User: How does a binder grip a site that mixes a strand's backbone hydrogen-bonding groups with aromatic rings and charged side chains? The target is a bacterial DUF2917 domain-containing protein.

Target sequence: MTTTPAAPQLSRHLPNGVSLAVYDRSKKLAGDRWLVRLQCEVEVQVGDEFWLQAGPMEAGLGARIREKIGNILRYHVDQQRTFVAEADRPTVVAGLLHGIEASTLPYFEAPRFPAGLFARRFAECKAQCLAEDRDRAADLAAAAEDDGPADFSHCFTD

Starting minibinder, 88 residues: GRVRFEQRFEDGDVTVVVFVYDNGEPVIRLDPGNASREQREEFLRNLKARLAAVPDEYLSPGQKEEVLLFAAYNLGPDQDEITRLLNQ

Structure prediction before any mutation:
């Protein structure tokens, strides 16, 4: 029994560069009751225009941020209904898909959505890099103290 | 990735769950239940304040805005109302 990726319920490539796929991630709860869940997966290719948006920065930091972000920005949202009767499941799925097309798509289609997503991811990755630098500085300071006066004699193993 | 933060926002039938992975990517899960228009609007007003109360180290201001905007688009009944709720 291999699990084969299910075909998406909806797939779109939007004019602003967003790729959207909606998957049925429903699961049976008990008896004839279901959790109906549609997962929206969003991808944006990271092109040069985004890095221009970021502006100039120290080359080493820039390379680290590029490595963390990679070539694709991803975003996930779910729409769900719980305790859905088996007989009602097709209708509920259709209703959620209609709601996604009517309400969720406009959010992803906004011209500024991709730039906003990149800006948030960039800020997060930059903060991670700075935190890593602070941790490294703290580790080096701790190592320097360990190499100090001979009050550390109890830690000799060889 | 691994989830580094998870927060559940619940009021009546409406639930929003936010997951943030180690790489900083959020996942937003919405269940409006059988909430009326008025219940959805009240949830959105309360959600704004509740997101503000989450420390920024767990959800950045940008992530909080993203959650609120997504919830407003999907809980609001129309575009004029979404705009009104977001501007309150």

Model: The starting binder pairs its third strand with a target strand and rests its second helix against target Tyr75, Val77 and Tyr107. Every structure and binding outcome here is computed rather than measured.

User: With p.Glu66Gln in the binder, is the complex more or less stable?

Model: Much less stable, by prediction. Glu66, in the second helix, hydrogen-bonds to target Tyr75 and forms a salt bridge with target Arg120. The variant has no reliable placement. Glutamine is similar in size but neutral, which suggests that the charge matters.

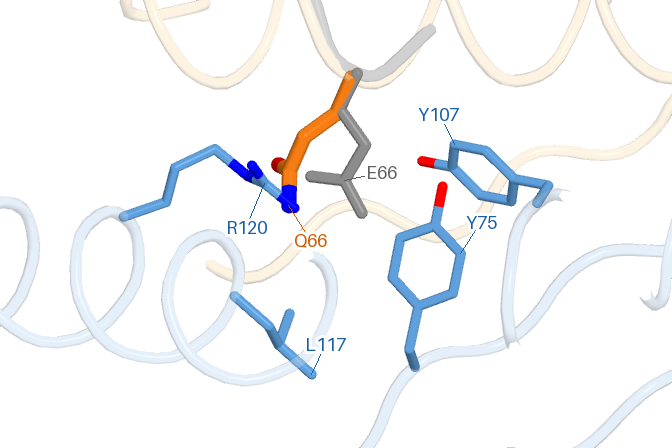
Substitution p.Glu66Gln is overlaid on the starting pose, old side chain gray and new orange, with target Tyr75, Tyr107 and Arg120 in blue. These views use one predicted model apiece and draw its polar contacts as dashes; the text follows the consensus of the predictions, so the two can differ.

User: Is p.Arg29Glu better, worse or the same for binding?

Model: Far worse, as modelled. Arg29, in the third strand, forms a salt bridge with target Asp78 and lies against target Gln80 and the like-charged Arg37. The new pose is uncertain, but repulsion from Asp78 may outweigh any attraction to Arg37.

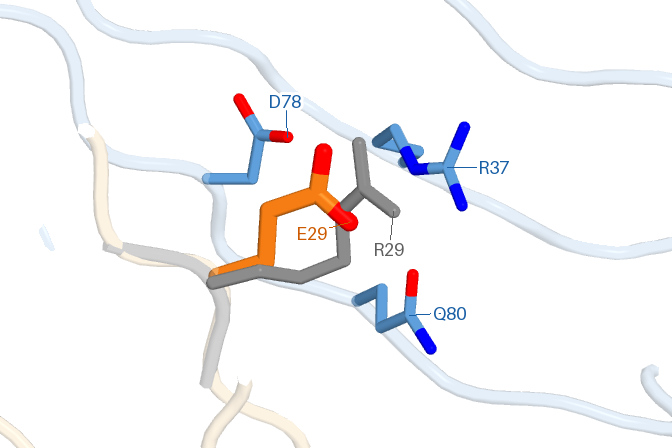
Substitution p.Arg29Glu is overlaid on the earlier pose beside target Arg37, Asp78 and Gln80.

User: Is binding gained or reduced with p.Arg4Lys + p.Asp31Asn?

Model: Predicted binding is greatly reduced. Arg4, in the first strand, grazes target Gln128, while Asp31, in the third, hydrogen-bonds to target Gln80. Both substitutions look conservative, yet no dependable complex emerges, and their effects cannot be separated.

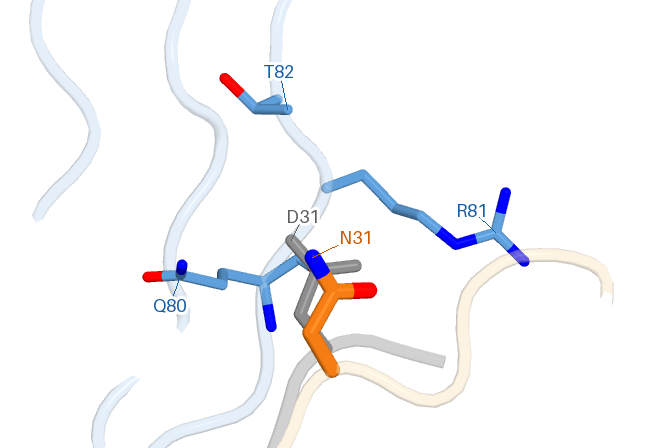
Substitution p.Asp31Asn appears with target Gln80, Arg81 and Thr82.

User: Does p.Arg4Glu + p.Leu30Val make the complex more or less stable?

Model: Far less stable in the prediction. Binder Leu30 makes backbone hydrogen bonds with target Asp78 and Gln80; the variant's contacts are unresolved. Valine's branching near the backbone could disturb this region, but the charge reversal at binder position 4 could also be responsible.

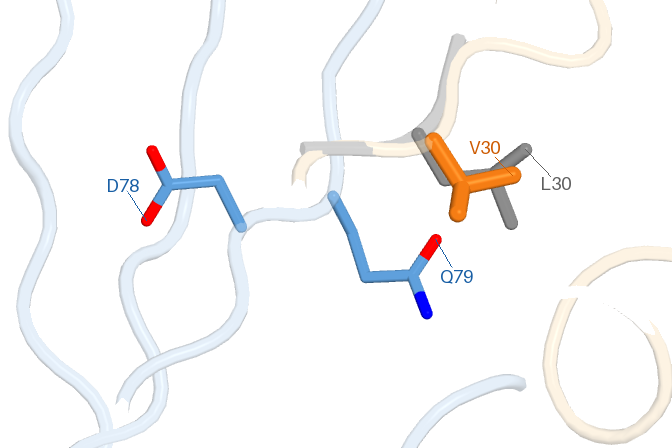
Substitution p.Leu30Val is superimposed on the earlier pose near target Asp78 and Gln79.

User: Is p.Leu30Ser better or worse than the current lead?

Model: Worse, as computed. Serine retains the backbone groups that pair with target Asp78 and Gln80, but the binder cannot be placed with confidence. Leucine's nonpolar bulk may help hold the strand in position.

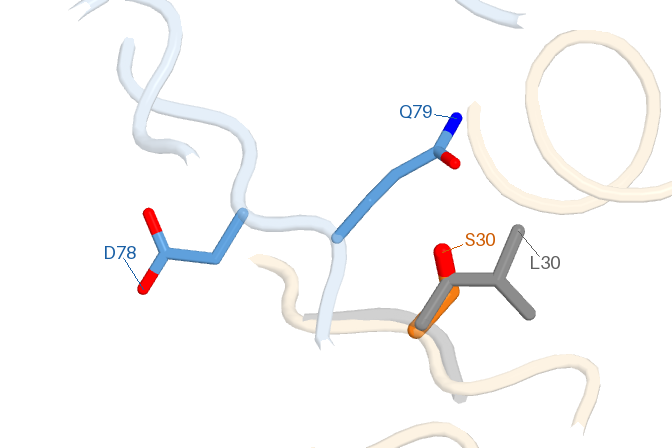
Substitution p.Leu30Ser is shown beside target Asp78 and Gln79.

User: Does binding rise or fall with p.Asp22Asn + p.Tyr73Lys?

Model: It is predicted to fall steeply. The backbone of binder loop residue Asp22 hydrogen-bonds to target Gln128, and Tyr73, in the second helix, rests on target Pro106 and Tyr107. Lysine may replace that flat ring poorly, though paired substitutions and an uncertain pose leave the cause open.

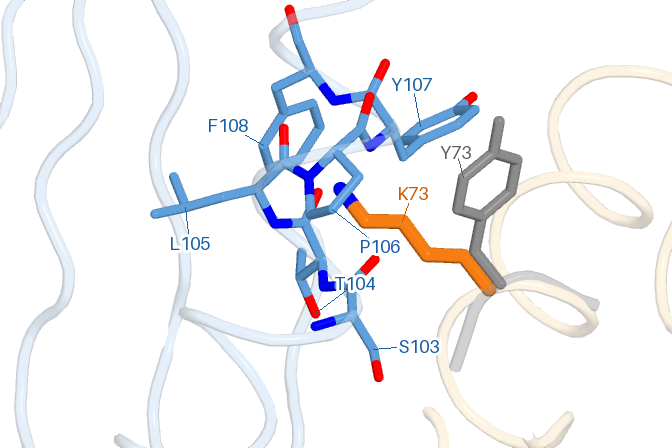
Substitution p.Tyr73Lys is overlaid on the earlier pose near target Thr104, Pro106 and Tyr107.

User: If p.Glu25Ile goes in, is the complex more or less stable?

Model: Much less stable, as modelled. Glu25, early in the third strand, lies against target Arg121. Isoleucine yields no trustworthy arrangement, perhaps because an acidic side chain suits that positive neighbour better than a hydrocarbon does.

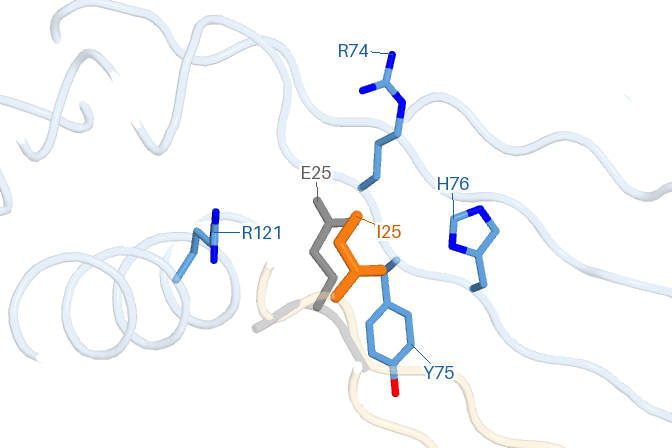
Substitution p.Glu25Ile appears with target Tyr75, His76 and Arg121.

User: Is p.Ile28Val better, worse or the same?

Model: Far worse, by prediction. Binder Ile28 pairs its backbone with target His76 and Asp78 and nestles against target Val77. Valine is one carbon smaller and may fill that space less well, although its contacts cannot be established.

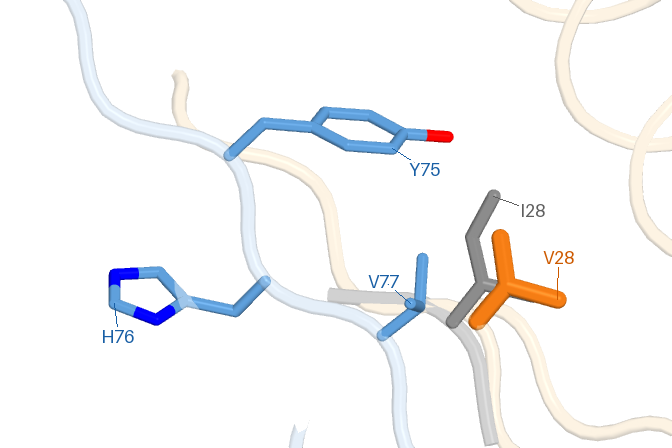
Substitution p.Ile28Val is shown with target Tyr75, His76 and Val77.

User: Is binding gained or reduced with p.Pro32Leu + p.Tyr73Arg?

Model: Computed binding is sharply reduced. Binder Pro32, in the loop after the third strand, leans on target Arg81, while binder Tyr73 covers target Pro106 and Tyr107. No clear docking results; losing either the rigid proline or the aromatic ring might explain it.

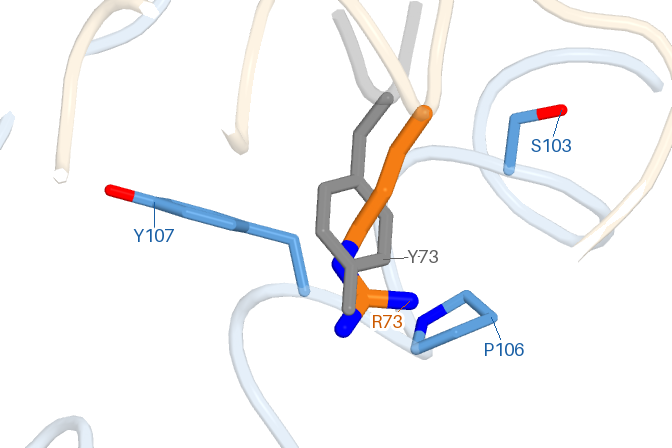
Substitution p.Tyr73Arg appears beside target Ser103, Pro106 and Tyr107.

User: Does p.Pro26Phe + p.Arg29Glu stabilize or destabilize the complex?

Model: It strongly destabilizes the modelled complex. Pro26, in the third strand, only brushes target Tyr75 and His76, and the variant's placement is unreliable. Reversing the charge opposite target Asp78 is already harmful alone, so this says little about phenylalanine.

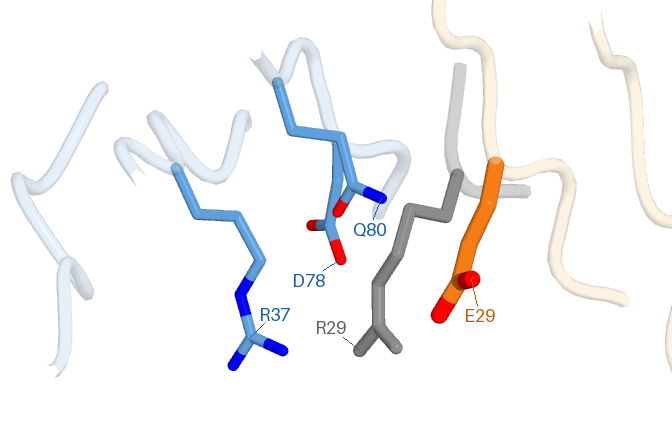
Substitution p.Arg29Glu is shown with target Arg37, Asp78 and Gln80.

User: Is p.Arg29Asp + p.Pro32Leu better or worse than the current lead?

Model: Far worse in the prediction, so the starting design remains the current lead. An acid again replaces the salt-bridge partner of target Asp78, while leucine replaces the proline beside target Arg81. Repulsion is plausible, but the pose is unsettled and neither substitution is isolated.

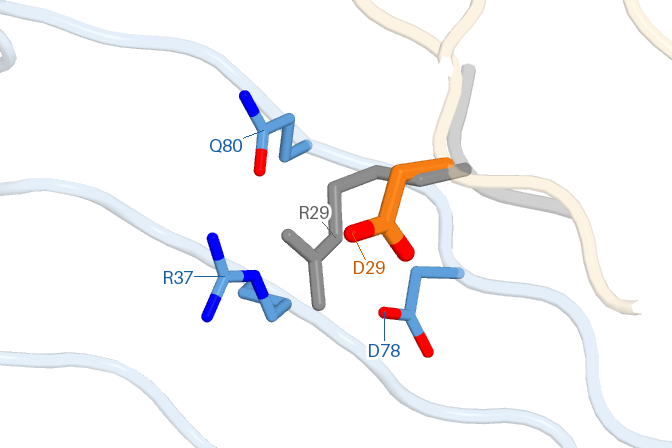
Substitution p.Arg29Asp is superimposed on the earlier pose near target Arg37, Asp78 and Gln80.

User: Is binding gained or reduced with p.Pro32Glu + p.Glu42Ala?

Model: A large gain is predicted, and both substitutions carry forward into the current lead. Where proline rests on target Arg81, Glu32 only skims it and target Gln80. Position 42, in the binder's first helix, has no persistent target contact before or after. Glutamate may complement Arg81, and alanine may steady the helix, but the contacts do not explain the gain or credit either substitution.

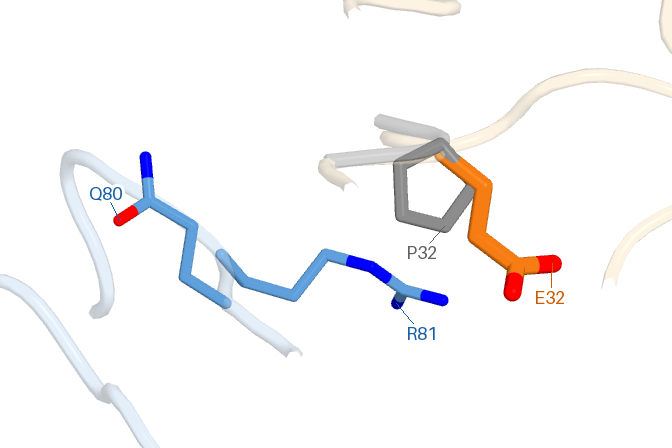
Substitution p.Pro32Glu appears beside target Gln80 and Arg81.

User: With p.Asp31Leu added, is the complex more or less stable?

Model: Much less stable, as computed. In the current lead, Asp31 sits against target Gln80. Leucine gives no credible pose, possibly because this polar spot favors a small, negatively charged side chain.

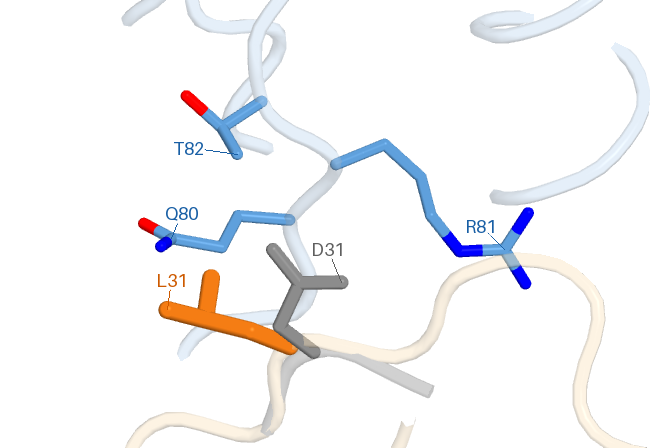
Substitution p.Asp31Leu is overlaid on the earlier pose beside target Gln80, Arg81 and Thr82.

User: Is p.Phe70His + p.Gln79Ile better, worse or the same?

Model: Far worse, by prediction. Phe70, in the second helix, presses on target Val77; the binder's own Gln79, in the third helix, grazes target Pro106. The smaller, more polar histidine may weaken nonpolar packing, but the new contacts are unknown and either substitution could contribute.

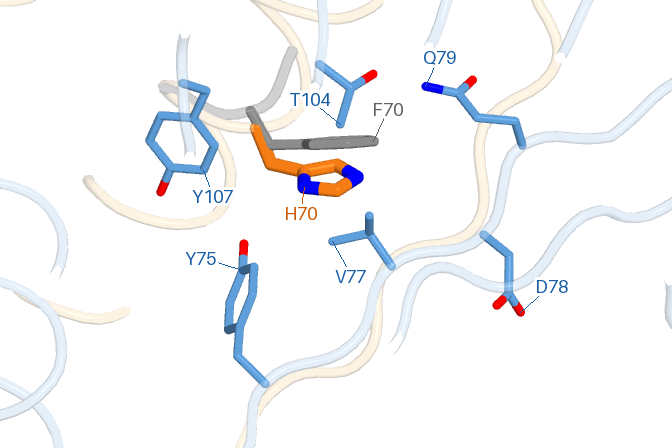
Substitution p.Phe70His is superimposed on the earlier pose near target Tyr75, Val77 and Tyr107.

User: Does binding rise or fall with p.Gly33Asp?

Model: Predicted binding falls sharply. Binder loop residue Gly33 hydrogen-bonds through its backbone to target Arg81, whereas aspartate forms a salt bridge with that arginine. Glycine may permit a loop shape worth more than the added charge pair.

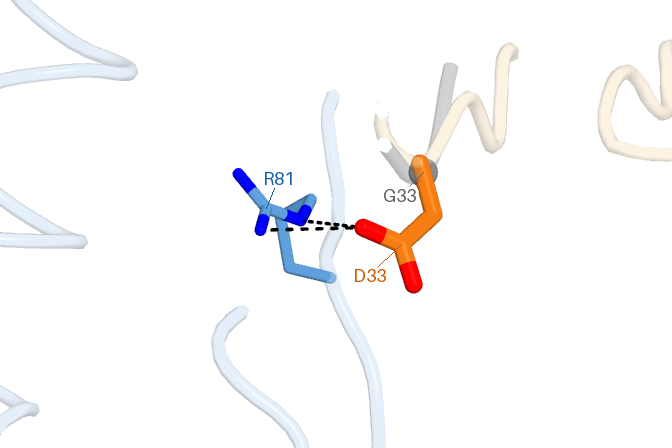
Substitution p.Gly33Asp is shown with target Arg81.

User: If p.Pro26Leu goes in, is the complex more or less stable?

Model: Much more stable, as modelled, and this variant becomes the current lead. Proline scarcely reaches target His76, whereas leucine settles against target Tyr75 and Arg120. Binder Glu66 also gains contact with target Tyr107. Leucine's longer reach probably buries more of the tyrosine ring and the arginine's hydrocarbon stem.

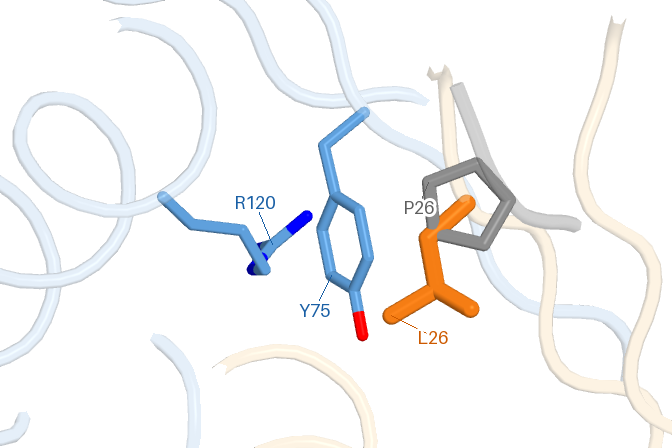
Substitution p.Pro26Leu appears with target Tyr75 and Arg120.

User: Is p.Glu25Met better or worse than the current lead?

Model: Far worse, as computed. Binder Glu25 lightly touches target Arg121, while methionine lies on target His76. Binder Ile28 gains backbone pairing with His76 and packing against target Tyr75 and Val77. However, binder Asn23 loses its hydrogen bond to target Gln128, and binder Glu66 and Asn74 lose packing against target Tyr107 and Ser103, respectively. As with isoleucine, removing the charge near Arg121 may be costly.

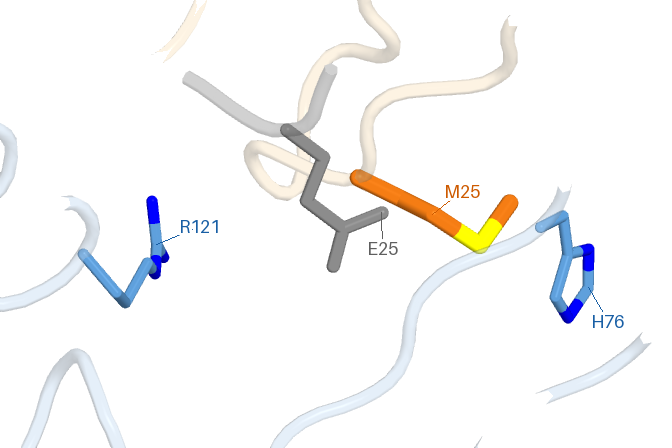
Substitution p.Glu25Met is shown beside target His76 and Arg121.

User: Which design comes out best overall?

Model: The one carrying p.Pro26Leu + p.Pro32Glu + p.Glu42Ala, which has a confidently modelled interface and is predicted to bind far better than the start.

Final sequence: GRVRFEQRFEDGDVTVVVFVYDNGELVIRLDEGNASREQREAFLRNLKARLAAVPDEYLSPGQKEEVLLFAAYNLGPDQDEITRLLNQ

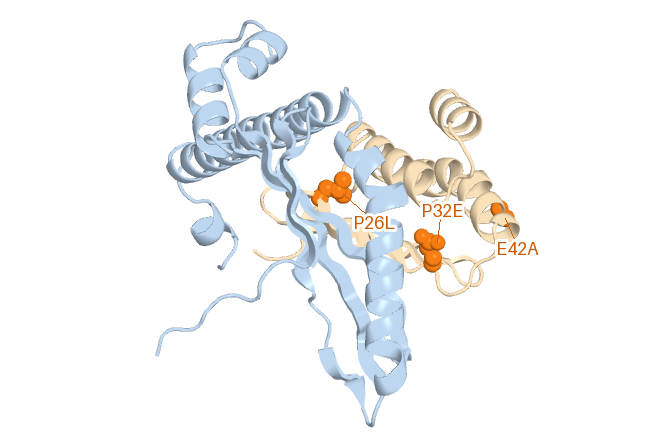
The whole final complex shows the target in pale blue and the binder in pale orange, with side chains that differ from the start as orange spheres.

User: What does this target want from a binder?

Model: The predictions favor a strand that pairs with target Asp78 and Gln80 through binder Ile28 and Leu30, with their nonpolar bulk intact. Along that strand they favor leucine at 26 against target Tyr75 and Arg120, arginine at 29 opposite target Asp78, and acids at 25 and 31, followed by loop glycine at 33 near target Arg81. Binder Glu32 and Ala42 are supported only as a pair.

On the binder's second helix, they favor Glu66 as a charged partner for target Arg120. Aromatic Phe70 and Tyr73 cover the target patch of Val77, Pro106 and Tyr107, though neither is substituted alone, and polar Asn74 hydrogen-bonds to target Gln79 and Thr104.

The predictions argue against neutralizing binder position 66, placing an acid at 29 or 33, shrinking 28 or 30, or making 25 or 31 nonpolar, even when a substitution offers a new contact.